The target was a bacterial HTH arsR-type domain-containing protein.

Target sequence: MTIEQLAASDEQRVRIFKALADPTRLQIIRTLKGSRTELNCGEIGERCEASKSNASYHFRTLREAGLILVRKEAQTKYIQLHYETFDTYLPGFLDSL

Starting minibinder sequence: SRERRRAMRRAIRAMREALEAILEAGLITEEEVREMEEGLSRPSGYNAARELIYRILRRLRRSRHPRAPELYERLKRAAREFAAAWEAMD

The predicted pose of the binder on its target:
């Protein structure tokens, strides 16, 4: 692995750790882990007691860190965990939640 | 769109091929393959399919089987393609 590859990998790790350093975002991940179906933003906000404006910020932060996937259908955003990111950077982390 | 559907079909095909190889190695069961096929058969099942892929990846990471590292990377690659195809409109 080159020095450039290490720096890029560390940048991704830092984005992930910053995204996880928030109790609400941890609860969002916990909620998504427990669901058998994809959930929309409203459902997650209700379960996590996040205000609508704070919820959008949290989803954006998680998405930019590569921890969730977002698919927009009409006026609704559906959210899934990006399991591969967790497996790559944080093996075992989802099991501990 | 037509391009998104083609990308999704390619990703699902790659996952099926990876799962068949994993089945042949004895690292998943036929029931798990059937469960995966059910989840992949329509969009409403994709979240369940992705969760099962994650469980299989974790199993492969822990396995002593000689082919497990190659099968892990193959399934991981297919899973990333599937995730990208799912999100393509965003």
């Amino acid at each position: 692995m080159t020095i450039e590859q290490l720096a890029a990998s560390d940048e991704q790790r830092v984005r992930i750790f910053k995204a996880l350093a928030d109790p609400t975002r941890l609860q969002i991940i916990r909620t998504l882990k427990g669901s058998r179906t994809e959930l929309n933003c409203g459902e997650i906000g209700e379960r996590c007691e996040a205000s609508k404006s704070n919820a959008s910020y949290h989803f954006r932060t998680l998405r930019e860190a590569g921890l969730i996937l977002v698919r927009k259908e009409a006026q609704t955003k559906y959210i899934q965990l990006h399991y591969e990111t967790f497996d790559t950077y944080l093996p075992g982390f989802l099991d501990s939640l | 769109s037509r391009e998104r559907r083609r990308a999704m079909r390619r990703a699902i095909r790659a996952m099926r091929e990876a799962l068949e190889a994993i089945l042949e190695a004895g690292l998943i069961t036929e029931e798990e393959v059937r469960e995966m096929e059910e989840g992949l058969s329509r969009p409403s099942g994709y979240n369940a399919a992705r969760e099962l892929i994650y469980r299989i990846l974790r199993r492969l990471r822990r396995s002593r089987h000689p082919r497990a590292p190659e099968l892990y990377e193959r399934l991981k690659r297919a899973a990333r393609e599937f995730a990208a195809a799912w999100e393509a409109m965003d």

All structures and effects on binding described here came from computation, not from experiment.

## Trial 1: Glu51Asp

Glu51Asp, in binder helix 3, ranked far worse than the starting design. Glu51 had rested against target Tyr83, and the variant could not be placed on the target with confidence. Aspartate keeps the charge on a shorter side chain and favors helices less, but the contacts did not explain so large an effect.

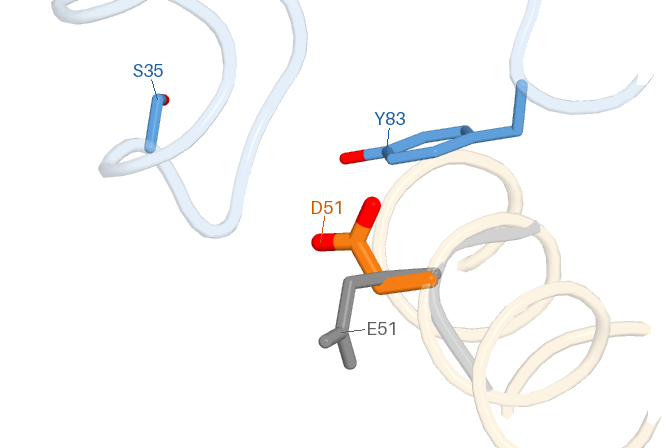
Glu51Asp overlaid on the earlier pose near target Ser35 and Tyr83, with the old side chain gray, the new one orange and target residues blue. The close-ups each come from a single predicted structure, whose polar contacts are dashed; a bond that most other predictions lack is treated as absent in the text.

## Trial 2: Tyr54Pro and Tyr72Trp

Together, Tyr54Pro in helix 3 and Tyr72Trp in helix 4 came out behind in the prediction. Tyr54 had packed against target Tyr83, Asp87 and Leu94, while Tyr72 had hydrogen-bonded to Asp87. No reliable pose emerged. Proline disrupts helices and tryptophan lacks the hydroxyl, so either could have been responsible.

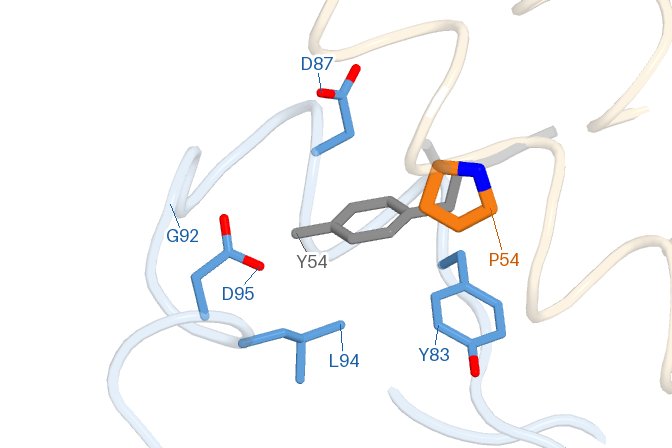
Tyr54Pro overlaid on the earlier pose, with target Tyr83, Asp87 and Leu94.

## Trial 3: Asn47Leu and Tyr54Lys

Combining Asn47Leu and Tyr54Lys in helix 3 was expected to hurt greatly, and left the pose uncertain. Leucine cannot reproduce the side-chain hydrogen bonding of Asn47, which had engaged the backbone of target Ser35, and lysine replaces an aromatic ring with a flexible charge. Their effects could not be separated.

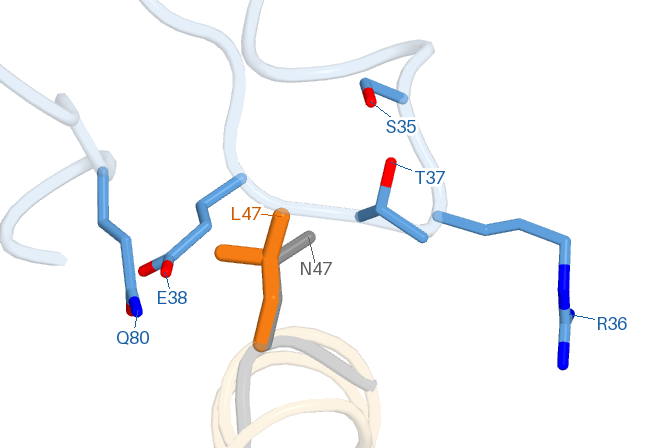
Asn47Leu overlaid on the earlier pose, with target Ser35 to Glu38 and Gln80.

## Trial 4: Glu51Ser and Ala83Tyr

The variant carrying Glu51Ser and Ala83Tyr ranked far worse, with no dependable placement. Ala83, in helix 4, had only grazed target Leu69, His82 and Glu84. Tyrosine may have crowded that spot, although the loss of binder Glu51 could also have mattered.

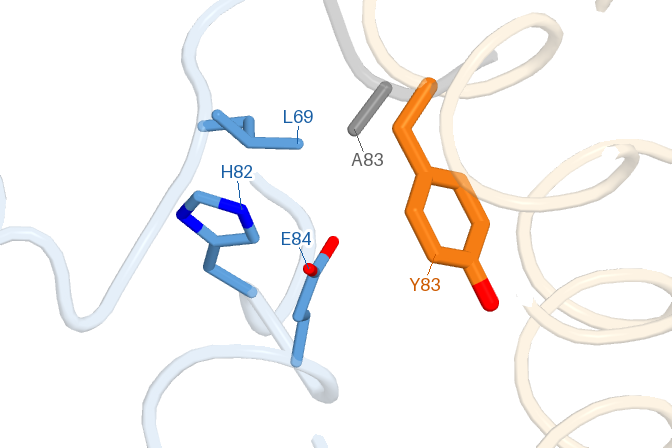
Ala83Tyr beside target Leu69, His82 and Glu84.

## Trial 5: Ala79Tyr

Ala79Tyr, in helix 4, was predicted to destabilize the complex severely, so the starting design remained the running best. Alanine had sat against target Glu84. A rigid, bulky ring may not have fitted there, though no trustworthy pose was available to show this.

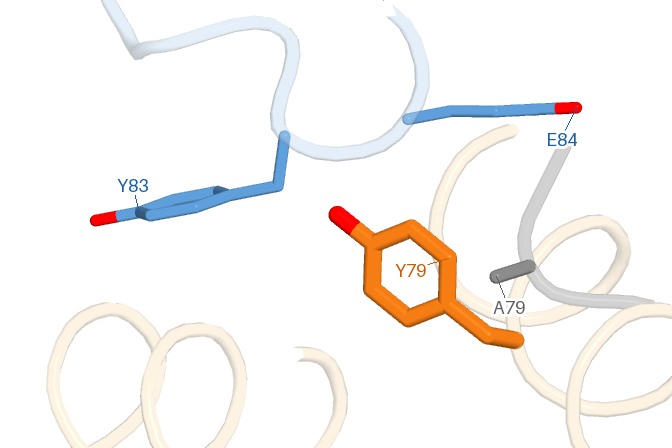
Ala79Tyr beside target Tyr83 and Glu84.

## Trial 6: Arg50Phe

Arg50Phe, in helix 3, came out ahead in the prediction and became the running best. Arginine had hydrogen-bonded to target Gln80 and the Leu81 backbone, packed against Tyr83 and formed a salt bridge with Glu84. Phenylalanine simply lay against Gln80 and Tyr83, suggesting that a ring suited this patch better than the polar network did.

Elsewhere, binder Asn47 gained a hydrogen bond to target Gln80, and binder Arg80 took up a salt bridge with target Glu84. Binder Glu51 lost its contact with target Tyr83.

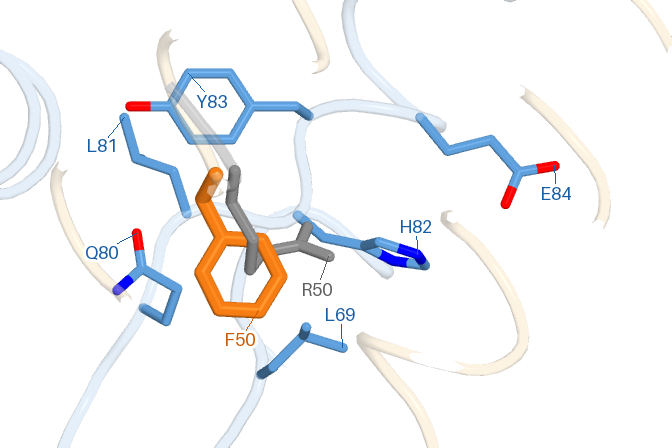
Arg50Phe with target Gln80, Leu81, Tyr83 and Glu84.

## Trial 7: Phe50Glu

Phe50Glu ranked far worse than the new running best. The ring that had covered target Gln80 and Tyr83 was gone, and the binding mode was unresolved. Glutamate probably offered too little nonpolar surface and may have been repelled by target Glu84.

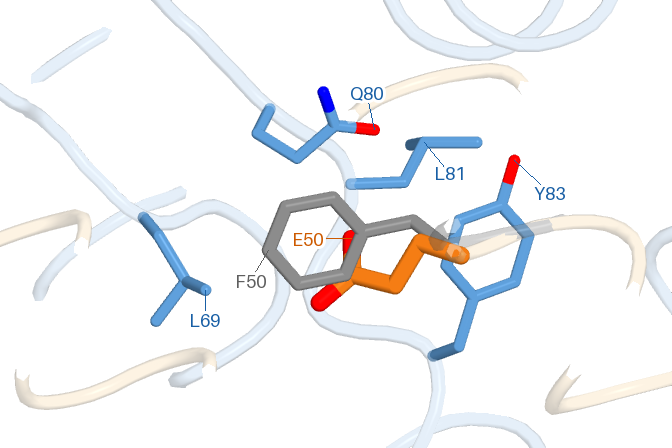
Phe50Glu overlaid on the earlier pose, with target Gln80 and Tyr83.

## Trial 8: Tyr54Val

Tyr54Val fell far behind in the prediction and gave no convincing pose. Short, branched valine probably could not span target Tyr83, Asp87 and Leu94 as tyrosine had. Unlike the earlier paired changes, this one isolated the importance of binder Tyr54.

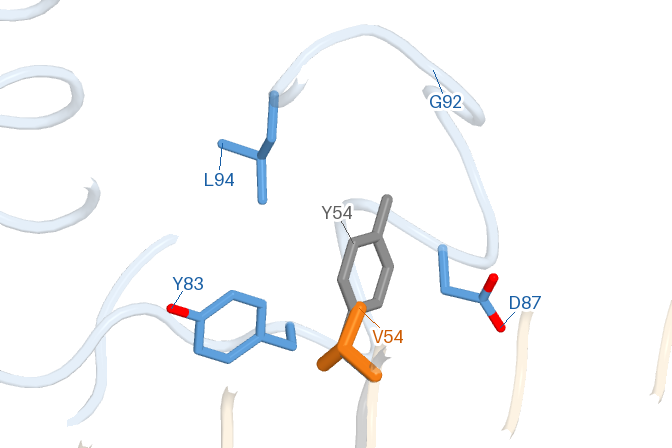
Tyr54Val overlaid on the earlier pose, with target Tyr83, Asp87 and Leu94.

## Trial 9: Ala79Arg

Ala79Arg was predicted to stabilize the complex greatly and was carried forward. In the running best, alanine had made no consistent target contact. Arginine packed along target Tyr83 and Glu84 and formed a salt bridge with Asp87, so its flexible stem and positive tip appeared well matched to this acidic helix.

Target Asp87 meanwhile lost its salt bridge with binder Arg61 and its hydrogen bond with binder Tyr72. Binder Tyr54 gained a hydrogen bond to target Asp95, and binder Asn47 switched backbone partners from target Ser35 to Thr37.

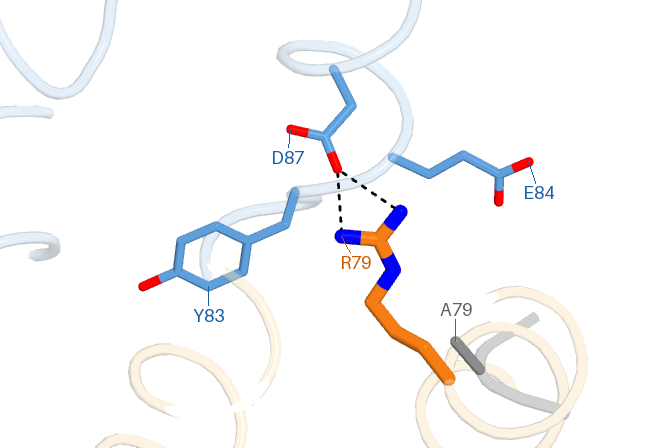
Ala79Arg with target Tyr83, Glu84 and Asp87.

## Trial 10: Lys76Arg

Lys76Arg, in helix 4, ranked about level with the running best and was not kept. Lysine had lacked a steady partner, whereas arginine formed a salt bridge with target Glu84. Binder Asn47 also returned from target Thr37 to Ser35. The new ion pair may have added little because other binder arginines already contacted Glu84.

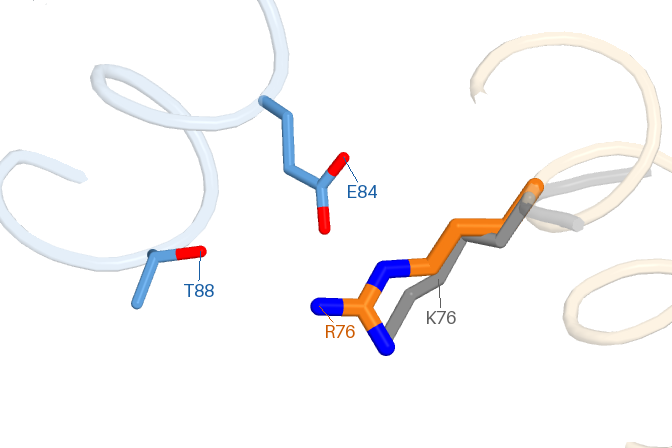
Lys76Arg beside target Glu84 and Thr88.

## Trial 11: Arg79Lys

Arg79Lys was expected to hurt severely, and the variant had no well-defined pose. Positive charge alone therefore seemed insufficient. Arginine's longer reach and flat guanidinium group may have been needed to lie along target Tyr83 while pairing with Asp87.

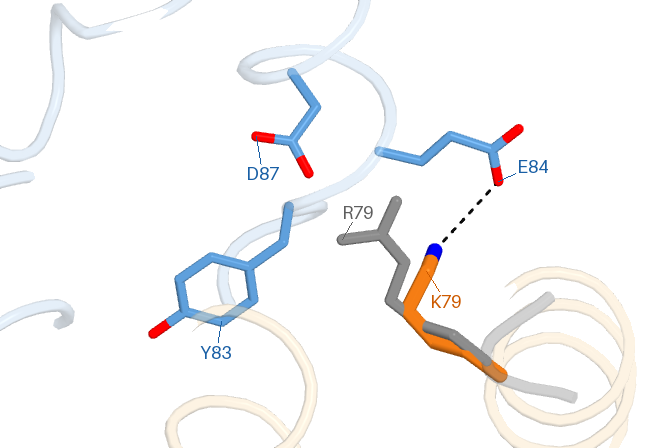
Arg79Lys with target Tyr83, Glu84 and Asp87.

## Trial 12: Ser44Asp

Ser44Asp, in helix 3, left the prediction essentially unchanged and was set aside. Both residues only brushed target Arg36, Thr37 and Glu38, consistent with a side chain at the edge of the interface. Binder Asn47 again moved its hydrogen bond from target Thr37 to Ser35.

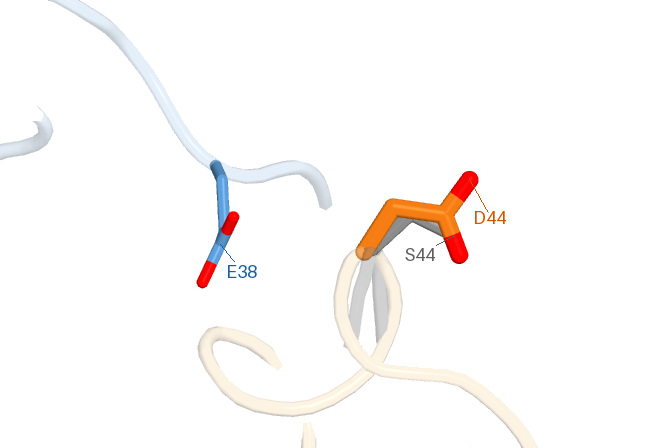
Ser44Asp beside target Glu38.

## Trial 13: Arg58Gln

Arg58Gln, in helix 3, was expected neither to help nor to hurt, and arginine was retained. A salt bridge with target Asp95 gave way to a hydrogen bond with target Asp87. One polar contact may have compensated for the other.

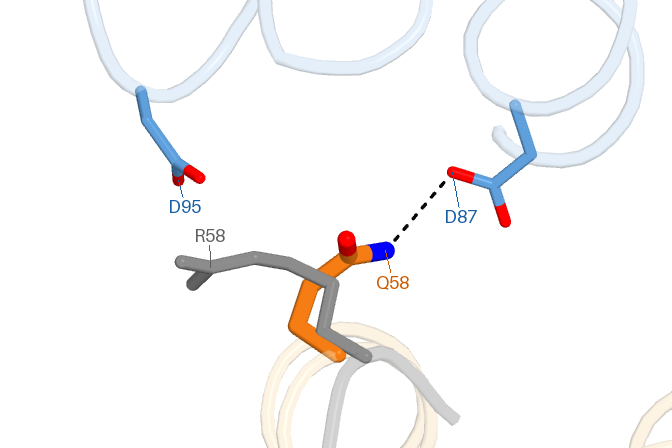
Arg58Gln with target Asp87 and Asp95.

## Trial 14: Gly45Leu and Lys76Arg

Gly45Leu and Lys76Arg together ranked better, and both entered the running best. Neither original residue had touched the target consistently. Leu45, in helix 3, only skimmed target Arg36 and Thr37, while Arg76 packed and formed a salt bridge with target Glu84 and hydrogen-bonded to Thr88. Binder Arg79 stopped packing against Glu84.

New backbone-to-backbone hydrogen bonds joined binder Ser44 to target Glu38 and binder Ala48 to target Arg36, against which Ala48 also packed. Since Lys76Arg alone had been neutral, the gain appeared to require Leu45, by itself or in combination. Replacing flexible glycine may have steadied the helix against the target loop.

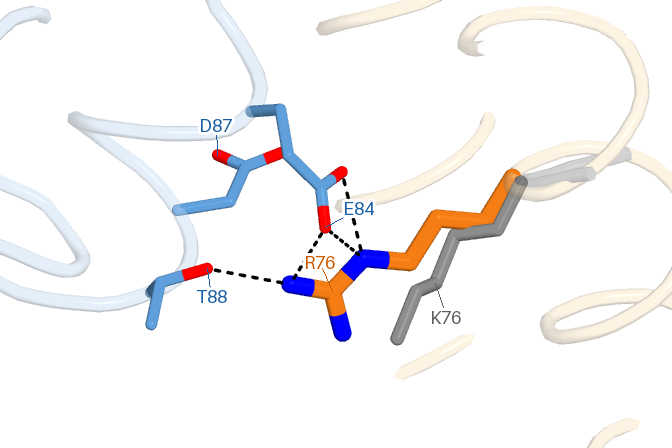
Lys76Arg with target Glu84, Asp87 and Thr88.

## Trial 15: Phe50Thr and Arg76Lys

Phe50Thr with Arg76Lys was predicted to destabilize the complex and was not adopted. Threonine still touched target Tyr83 but not Gln80, and lysine lost the contacts with target Glu84 and Thr88. Binder Arg79 also traded a salt bridge with Glu84 for packing. Either shorter side chain could have caused the decline.

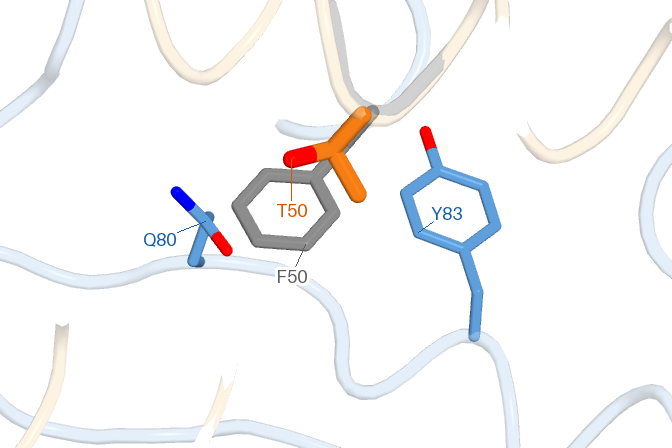
Phe50Thr beside target Gln80 and Tyr83.

## Trial 16: Pro43Arg

Pro43Arg, early in helix 3, came out about even in the prediction and was not kept. Proline had made only glancing contact with target Glu38. Arginine reached a salt bridge with target Glu73 but also approached target Arg71, so attraction and repulsion may have cancelled. Binder Arg76 and Arg79 also each lost an interaction with target Glu84.

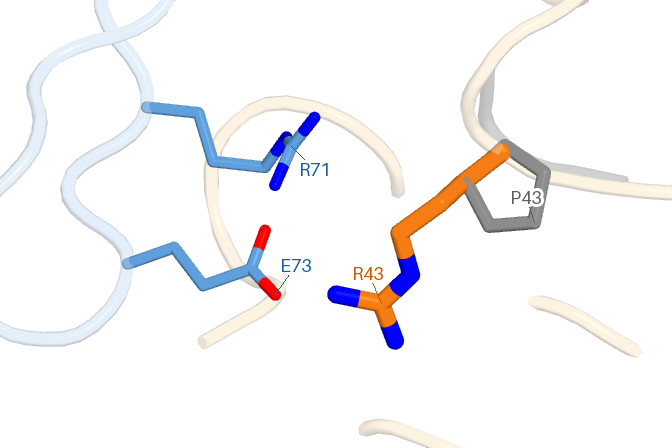
Pro43Arg with target Arg71 and Glu73.

## Trial 17: Arg79Glu

Arg79Glu ranked worse than the running best. Packing against target Tyr83 and salt bridges with Glu84 and Asp87 were replaced by a negative charge near Glu84, which was probably repulsive. Binder Arg76 shifted its salt bridge from target Glu84 to Asp87, and binder Tyr54 lost contact with target Asp95. The contacts did not explain why lysine had been more damaging than this charge reversal.

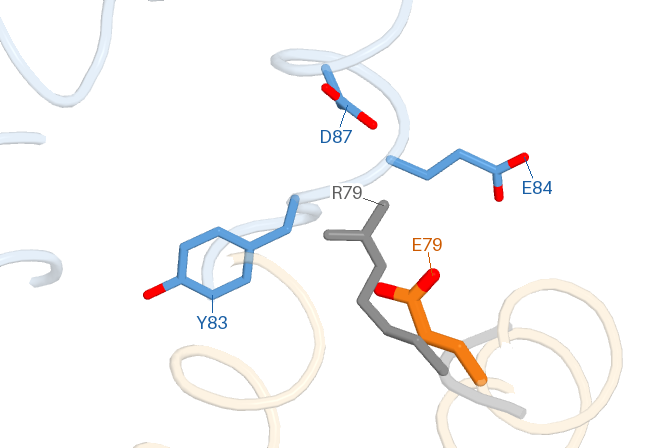
Arg79Glu with target Tyr83, Glu84 and Asp87.

## Final design and target preferences

The overall best design came from trial 14. It carried Gly45Leu, Arg50Phe, Lys76Arg and Ala79Arg, ranked far better than the start and had a confidently predicted interface.

Final sequence: SRERRRAMRRAIRAMREALEAILEAGLITEEEVREMEEGLSRPSLYNAAFELIYRILRRLRRSRHPRAPELYERLRRARREFAAAWEAMD

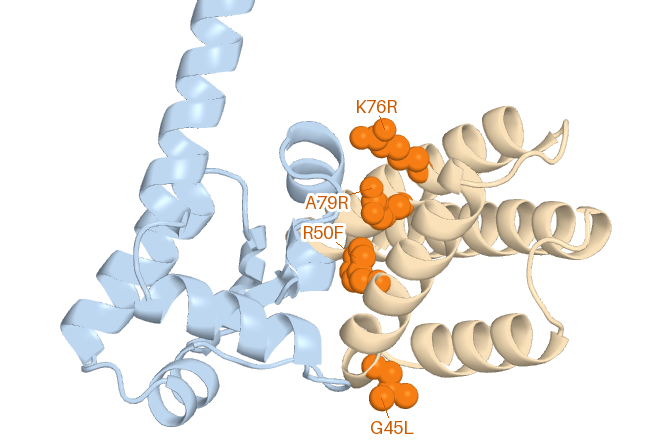
The final complex, with the target pale blue, the binder pale orange and side chains differing from the start as orange spheres.

The predictions favored aromatic residues on binder helix 3: Phe50 against target Gln80 and Tyr83, and Tyr54 across target Tyr83, Asp87, Leu94 and Asp95. On helix 4 they favored arginine facing target Glu84 and Asp87, most clearly at position 79, accompanied by Arg76 and Arg80. With Arg76 present, leucine was preferred to glycine at binder position 45, near the backbone hydrogen bonds to target Arg36 and Glu38. Binder Trp86 covered the target strands around Leu69 and Tyr78, but was never varied.

The predictions disfavored glutamate at binder positions 50 and 79, aspartate at 51, valine at 54, and lysine or tyrosine at 79. They tolerated the changes tried at 43, 44 and 58, and an added salt bridge did not by itself ensure a better rank.